The target was 5-formyltetrahydrofolate cyclo-ligase from Alphaproteobacteria.

Target sequence: MSDHDIDTEKAAARKAAHARRAEAHARSEPDASRLLASTLAEYRGLPLSGYLAIRSEIDPLPAMSEAAAYGPVGVPVIPGPAQPLKFARWTPETELVKGTFGAMVPADPEYFEPEVVIVPLVAFDARGGRLGYGGGFYDRTLELLRSRRRTIAIGFAYDEQQAGSIPLEPTDQPLDLLVTQSRILRF

Starting nanobody, numbered sequentially along the chain: QVQLVESGGGLVQTGDSLRLSCAASGRTARLYVMGWFRQAPGKERELVAAIDLYEDLTYYADFAKGRFTISRDNAKNMLYLRMSSLKPEDTAVYYCAAARYAAVMFTVAAVEYWGQGTQVTVSS

This is the structural model for those sequences.
Amino acid sequence: MSDHDIDTEKAAARKAAHARRAEAHARSEPDASRLLASTLAEYRGLPLSGYLAIRSEIDPLPAMSEAAAYGPVGVPVIPGPAQPLKFARWTPETELVKGTFGAMVPADPEYFEPEVVIVPLVAFDARGGRLGYGGGFYDRTLELLRSRRRTIAIGFAYDEQQAGSIPLEPTDQPLDLLVTQSRILRF
Amino acid sequence: QVQLVESGGGLVQTGDSLRLSCAASGRTARLYVMGWFRQAPGKERELVAAIDLYEDLTYYADFAKGRFTISRDNAKNMLYLRMSSLKPEDTAVYYCAAARYAAVMFTVAAVEYWGQGTQVTVSS
């Protein structure tokens, strides 16, 4: 499959998955992250990154807040195109500033490297394949982190974001787990 | 891999409306965000408006809210900026911009592809 064919197939899958995610988000219950919190209990004390949900993303905030009582938690910051993410220290009291599209980022970032990474995504499949937001940021980031130490990647998404099959690229970094509001998938 | 070409600029009077267009070509299927920036003489380039290509979520700078509308035509690979109630302070070169990722902050640093710009001049 050519690079253009993969791009087109991924774009179609993203469009369909964005629509399903938005509908699931509109019906989401406040406890949608309960299984994520249960999963993170296995990793208490380890440096963790989550994310501050944007658009129709499933919200990991309750699980992140709980984890912050046991160890450092961070949120992603994009330093520039084609670069790995940095992770800024976050607590429930951290001062945040608005970014584009309603996104929030820490006002005064203090960076660290996580060992457990909660990965936002647009779509996933039964094999642990995932589609992200197009920049390859989590793939580059996981490659870097895993070159230095064991790093656990946990995808977090609504059940409705599951696709039948996702085209893979050689640079794609695998998830170890995928957690939804109703399931935990181990790979 | 992506080329952006702006058009539709020109000289208009205060209170006029103007529609800028941006034609995208190349590997456009990977684009996630597009937007418009502007640069007045002696000033830094600033974001005017942006649109997420999957959920059509839009962002407007404070000076643009209520006056400018960003939109797109996927079939033609076109991005538009309709500017109304134009003021002399809107005089600038307007740039189409794009990125292949959903940037948290769509700043100059986040942009991967720039157009050449189109001049908008608003006379009093």

All structures and binding effects described here were predicted, and none was measured.

## Mutant 1: two aspartates

Tyr54Asp/Glu55Asp altered CDR2 of the starting design, the first incumbent. Tyr54 had rested against target Arg14, Lys15 and His18, while Glu55 contacted target His18, Arg21, Arg55 and Ser56. The mutant was predicted to grip far less tightly and had no reliable pose. Aspartate may have been too short to replace either residue.

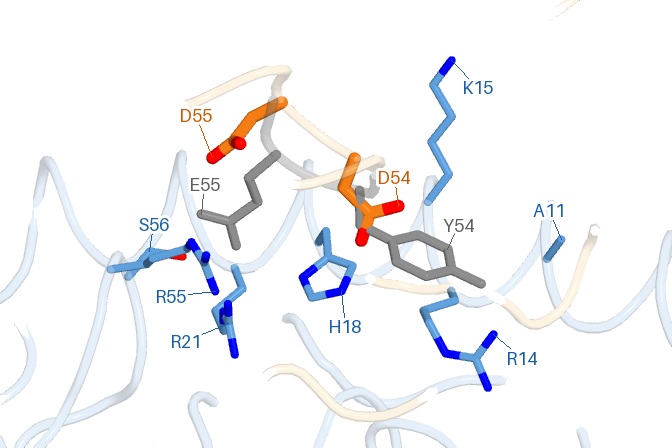
Tyr54Asp/Glu55Asp near target Arg14, His18 and Arg21, with old side chains gray, new ones orange and target residues blue. Dashes in these pictures mark polar contacts in a single prediction; a bond that most other predictions lack is treated as absent in the text.

## Mutant 2: all three loops

In Arg27Pro/Ala29Val/Tyr54His/Val104Ile, the first two positions had contacted target Asp7 and the third the His18 helix. Val104 had touched target Ala103 and hydrogen-bonded, backbone to backbone, with target Thr100. The computed outcome was a large loss. Without a credible pose, no single substitution could be blamed.

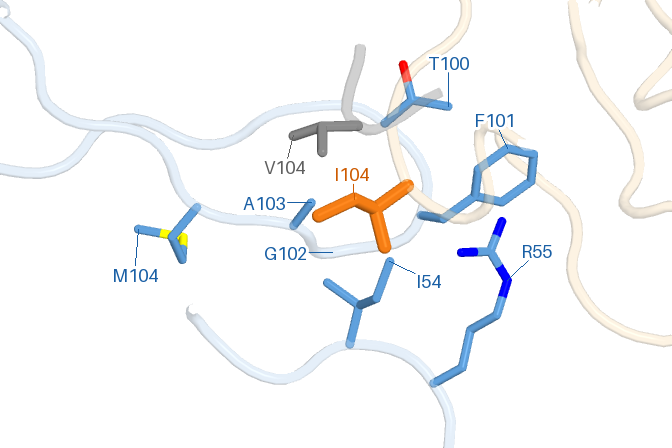
Val104Ile, overlaid on the earlier pose, near target Thr100 and Ala103.

## Mutant 3: position 104

Val104Ala trimmed the CDR3 side chain lying against target Ala103. Predicted binding held steady. Alanine gave up that packing but kept the backbone bond to target Thr100, suggesting that the main chain mattered more here.

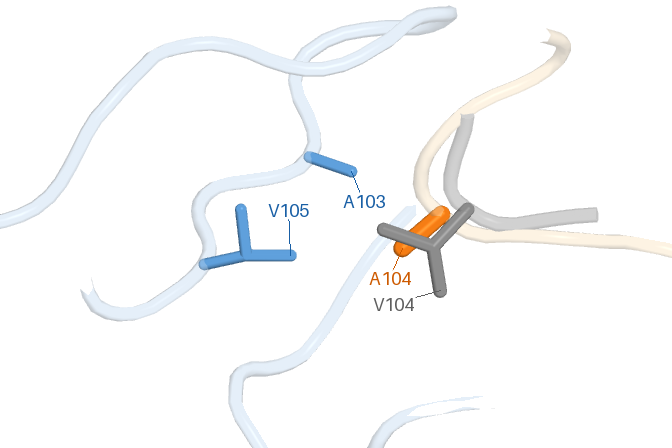
Val104Ala beside target Ala103 and Val105.

## Mutant 4: position 32

Tyr32Lys replaced a CDR1 ring that packed against target Arg14, His18 and Tyr133 and hydrogen-bonded to His18. The model indicated that binding would be compromised. Of these partners lysine kept only Tyr133, and it lay near target Arg55, so lost packing and charge repulsion probably both contributed.

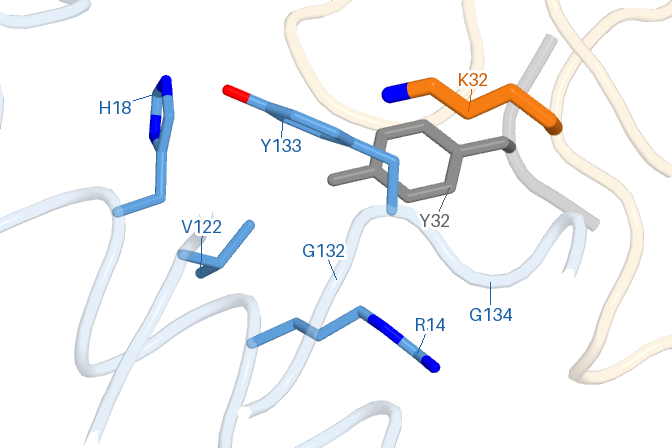
Tyr32Lys among target Arg14, His18 and Tyr133.

## Mutant 5: four positions

Arg27Lys/Leu57Ile/Arg100Phe/Tyr101Lys changed, respectively, a salt bridge to target Asp7, packing on target Arg55, a glancing contact with target Tyr133 and Gly134, and a ring against target Gly134, Gly135 and Phe137. The predicted grip was much weaker, with no dependable pose. Lysine may have suited the uncharged Phe137 patch poorly, but it was not tested alone.

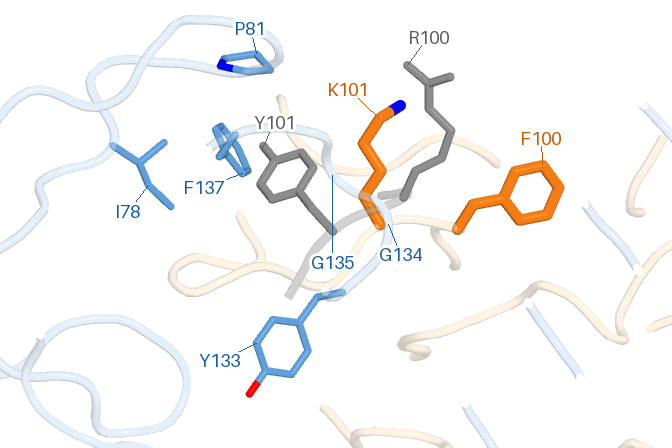
Arg100Phe/Tyr101Lys near target Tyr133, Gly135 and Phe137.

## Mutant 6: position 57

Leu57His changed a CDR2 residue lying against target Arg55. The computed result was a wash. Histidine made the same contact, apparently serving as well as leucine, although binder Ala102 lost its backbone bond to target Tyr133.

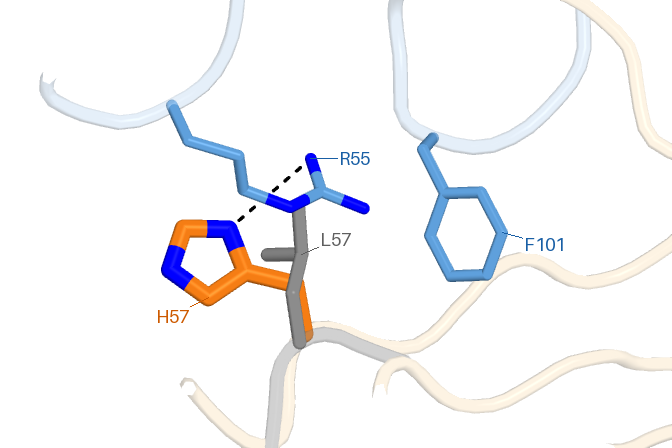
Leu57His beside target Arg55 and Phe101.

## Mutant 7: conservative exchanges

Arg27Lys/Val104Ile altered the residues contacting target Asp7 and Ala103. Modelled binding stayed about the same. Lys27 lost the salt bridge, whereas Ile104 reached additionally to target Pro76 and Ile78. Either both changes mattered little or they offset each other.

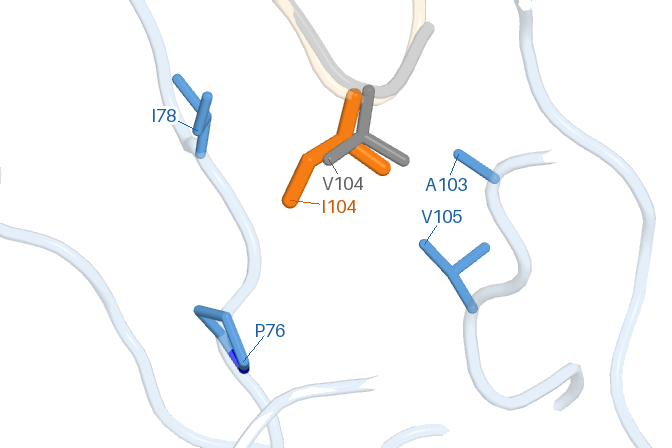
Val104Ile near target Pro76, Ile78 and Ala103.

## Mutant 8: position 59

Tyr59Lys removed a CDR2 ring from target Thr100 and Phe101. Binding was expected to be essentially untouched. Lysine found no lasting partner, but binder Thr107 and Ala109 engaged target Thr100, perhaps compensating.

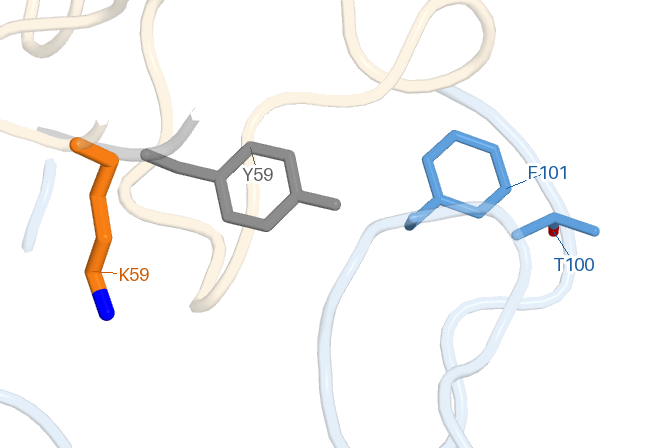
Tyr59Lys near target Thr100 and Phe101.

## Mutant 9: position 54

Tyr54Glu placed an acid where the ring had covered target Arg14, Lys15 and His18. The mutant was predicted to grip less tightly. Despite the nearby positive charges, glutamate engaged only His18, and binder Tyr32 lost its hold on target Arg14 and His18. This helix seemed to favor a broad ring over a complementary charge.

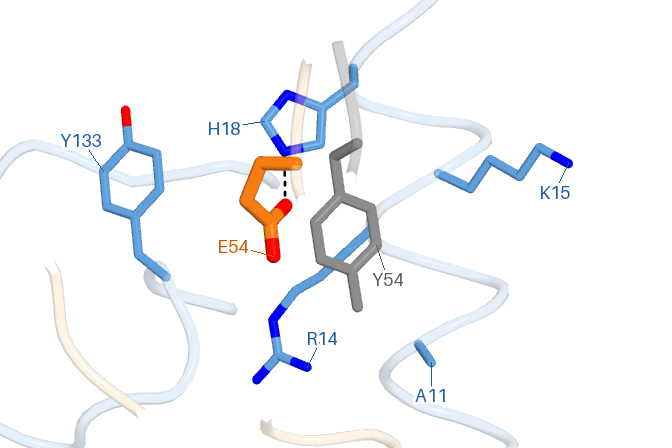
Tyr54Glu facing target Arg14, Lys15 and His18.

## Mutant 10: positions 32 and 52

Tyr32Phe/Asp52Pro removed the hydroxyl from the residue bonded to target His18, along with an aspartate that touched target Phe101 and formed a salt bridge with target Arg55. The computed loss was large, and no trustworthy pose emerged. Either missing polar group, or backbone strain from proline, could have been responsible.

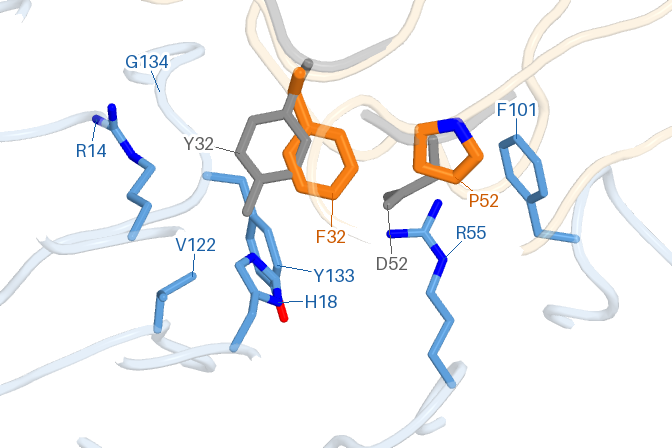
Tyr32Phe/Asp52Pro near target His18, Arg55 and Phe101.

## Mutant 11: positions 32 and 112

Tyr32Leu/Glu112Lys replaced the ring contacting target His18 and Tyr133 and reversed a CDR3 charge that had no steady partner. Predicted binding weakened sharply, leaving the pose uncertain. This fitted a need for tyrosine at binder position 32, though the charge reversal may have contributed.

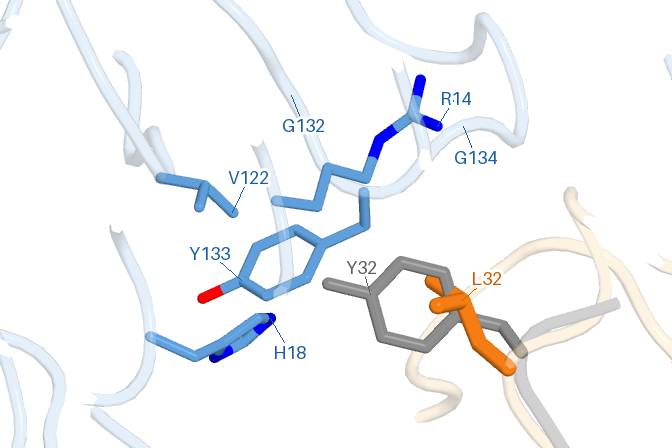
Tyr32Leu among target Arg14, His18 and Tyr133.

## Mutant 12: prolines in CDR3

In Leu57His/Arg100Thr/Ala102Pro/Thr107Pro, Leu57 had touched target Arg55, Arg100 had grazed target Tyr133 and Gly134, Ala102 had packed and bonded with Tyr133, and Thr107 had lacked a stable partner. The model indicated improved binding, and this mutant became the incumbent.

His57 stayed against target Arg55, and binder Thr100 formed a backbone bond with target Gly135. Pro102 packed against target Ile54 and Tyr133, and Pro107 against target Thr100, Phe101 and Gly102. The prolines may have stiffened the loop while adding nonpolar contact. Since Leu57His alone had been neutral, the gain probably involved the CDR3 substitutions, whose shares remained unresolved.

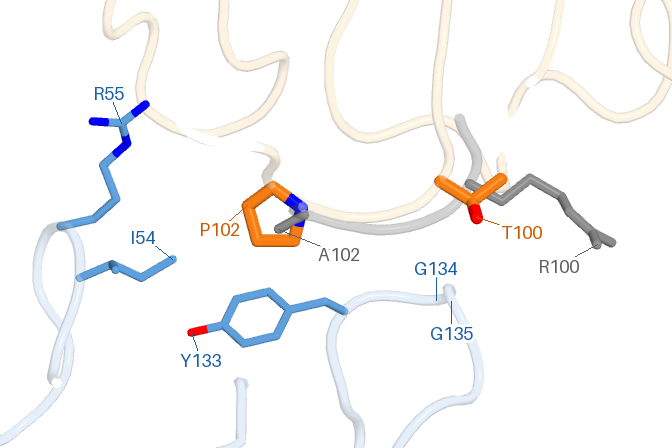
Arg100Thr/Ala102Pro near target Ile54, Tyr133 and Gly135.

## Mutant 13: the same four sites

His57Leu/Thr100Arg/Pro102Arg/Pro107Thr restored three starting residues and put arginine in place of the proline against target Ile54 and Tyr133. The predicted grip was weaker than the incumbent's. The pose shifted, Arg102 lay against target Phe101 instead, and both the Gly135 backbone bond and the packing from binder position 107 disappeared, which plausibly explained the decline.

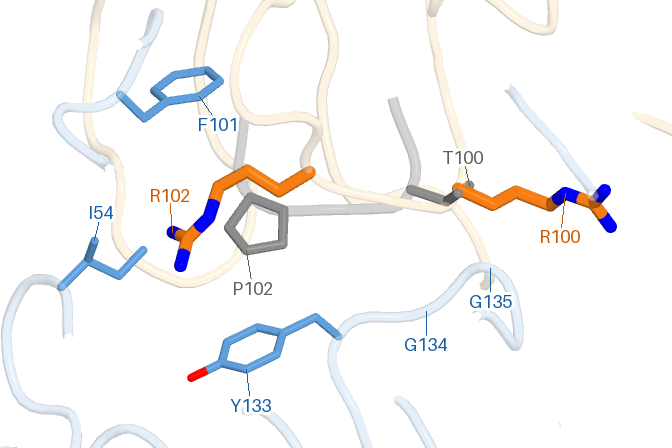
Thr100Arg/Pro102Arg near target Phe101, Tyr133 and Gly135.

## Mutant 14: redistributing rings

Arg27Lys/Tyr32Phe/Leu53Phe/Tyr101Ser changed residues contacting target Asp7, His18, Lys15 (marginally) and Phe137, respectively. The computed outcome was a heavy loss. Lys27 formed no salt bridge, Phe53 found no partner, and the small Ser101 still touched Phe137. Phe32 packed against target Arg55 and Tyr133 but left His18, hinting that the tyrosine hydroxyl had helped position the ring.

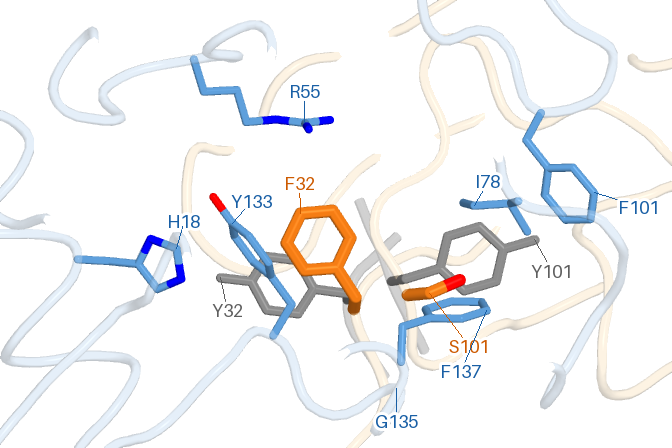
Tyr32Phe/Tyr101Ser near target His18, Tyr133 and Phe137.

## Mutant 15: CDR2 and CDR3

Tyr54Leu/Glu55Asp/Thr100Ile/Ala109Lys altered two residues facing target His18, one bonded to target Gly135 and one touching target Thr100. Modelled binding weakened. Ile100 and Lys109 preserved their predecessors' contacts, but Leu54 lost target Lys15, and Asp55 paired with target Arg55 instead of Arg21. Binder Tyr32 also left target His18, so disruption along that helix was the likeliest cause.

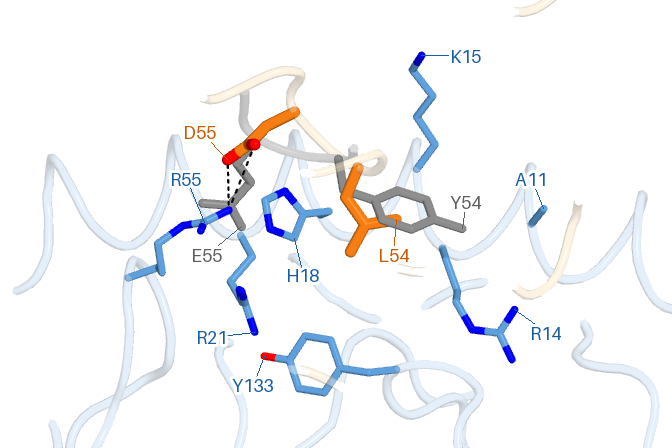
Tyr54Leu/Glu55Asp near target His18, Arg21 and Arg55.

## Mutant 16: position 103

Ala103Val enlarged a CDR3 residue that only brushed target Phe101. The model left binding about where it was. Valine's backbone bonded to target Arg55, evidently without net benefit, and the incumbent stood.

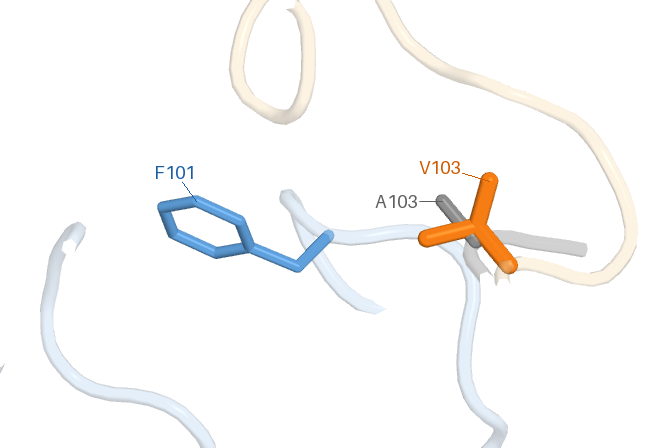
Ala103Val beside target Phe101.

## Mutant 17: positions 99 and 103

Ala99Ile/Ala103Val repeated that substitution and enlarged an alanine with no steady target contact. The mutant was predicted to grip more tightly and became the incumbent. Val103 bonded to target Arg55 and packed against target Gly102, whose backbone now bonded to binder Val104. Because valine alone had been neutral, Ile99 appeared necessary for the gain. It made no lasting target contact and may have braced CDR3 from within.

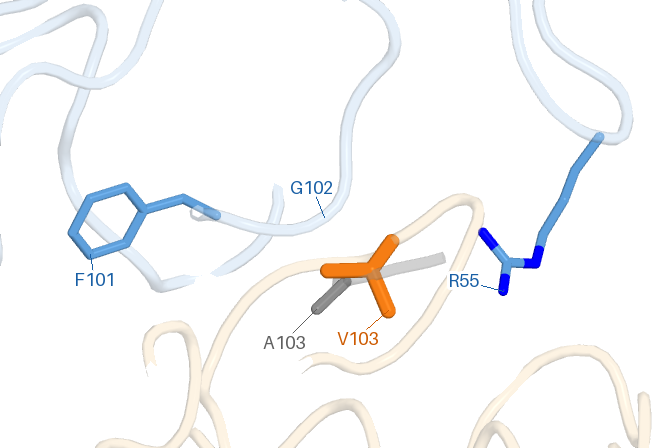
Ala103Val near target Arg55, Phe101 and Gly102.

## Mutant 18: position 59 revisited

Tyr59Ile removed a tyrosine that, in the incumbent, hydrogen-bonded to target Arg55. The computed outcome was a gain, and the substitution was kept. Isoleucine had no steady partner, while binder Met105 gained packing against target Ala103. These contacts did not clearly explain the improvement.

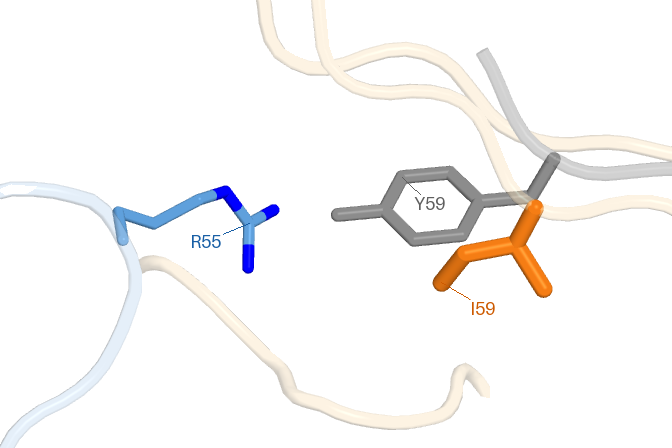
Tyr59Ile near target Arg55.

## Design preferences of the target

The best design carried Leu57His/Tyr59Ile/Ala99Ile/Arg100Thr/Ala102Pro/Ala103Val/Thr107Pro. It was predicted to bind far better than the starting nanobody, with a confidently modelled interface.

Final sequence: QVQLVESGGGLVQTGDSLRLSCAASGRTARLYVMGWFRQAPGKERELVAAIDLYEDHTIYADFAKGRFTISRDNAKNMLYLRMSSLKPEDTAVYYCAAITYPVVMFPVAAVEYWGQGTQVTVSS

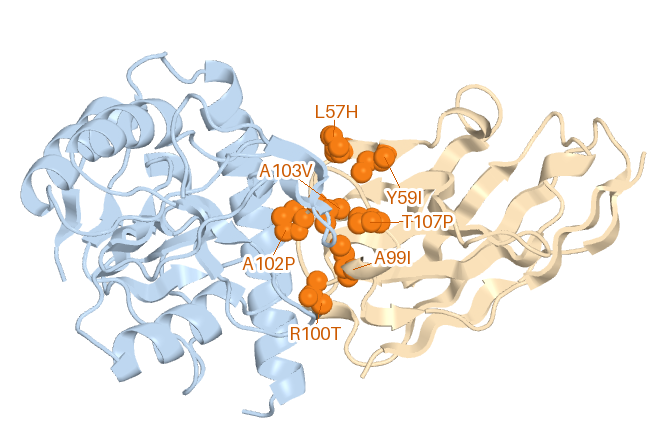
The final complex, with the target pale blue, the binder pale orange and side chains differing from the start as orange spheres.

The predictions favored tyrosines at binder positions 32 and 54, against the target's Arg14–His18 helix. Every replacement fared worse, though only Tyr32Lys and Tyr54Glu were isolated. On less direct evidence, they also favored keeping binder Asp52 and Glu55, paired with target Arg55 and Arg21, and binder Tyr101 against target Phe137.

In CDR3, they favored a combination of binder Thr100 bonded to the target's Gly135 backbone, Pro102 against target Ile54 and Tyr133, and Pro107 against target Phe101 and Gly102, with Ile99 accompanying Val103. Binder positions 57 and 104 tolerated some variation, and isoleucine was preferred to tyrosine at 59. The changes to avoid were exchanging either helix-facing tyrosine for a charged residue and, more tentatively, shortening binder Glu55 or giving up the CDR3 prolines.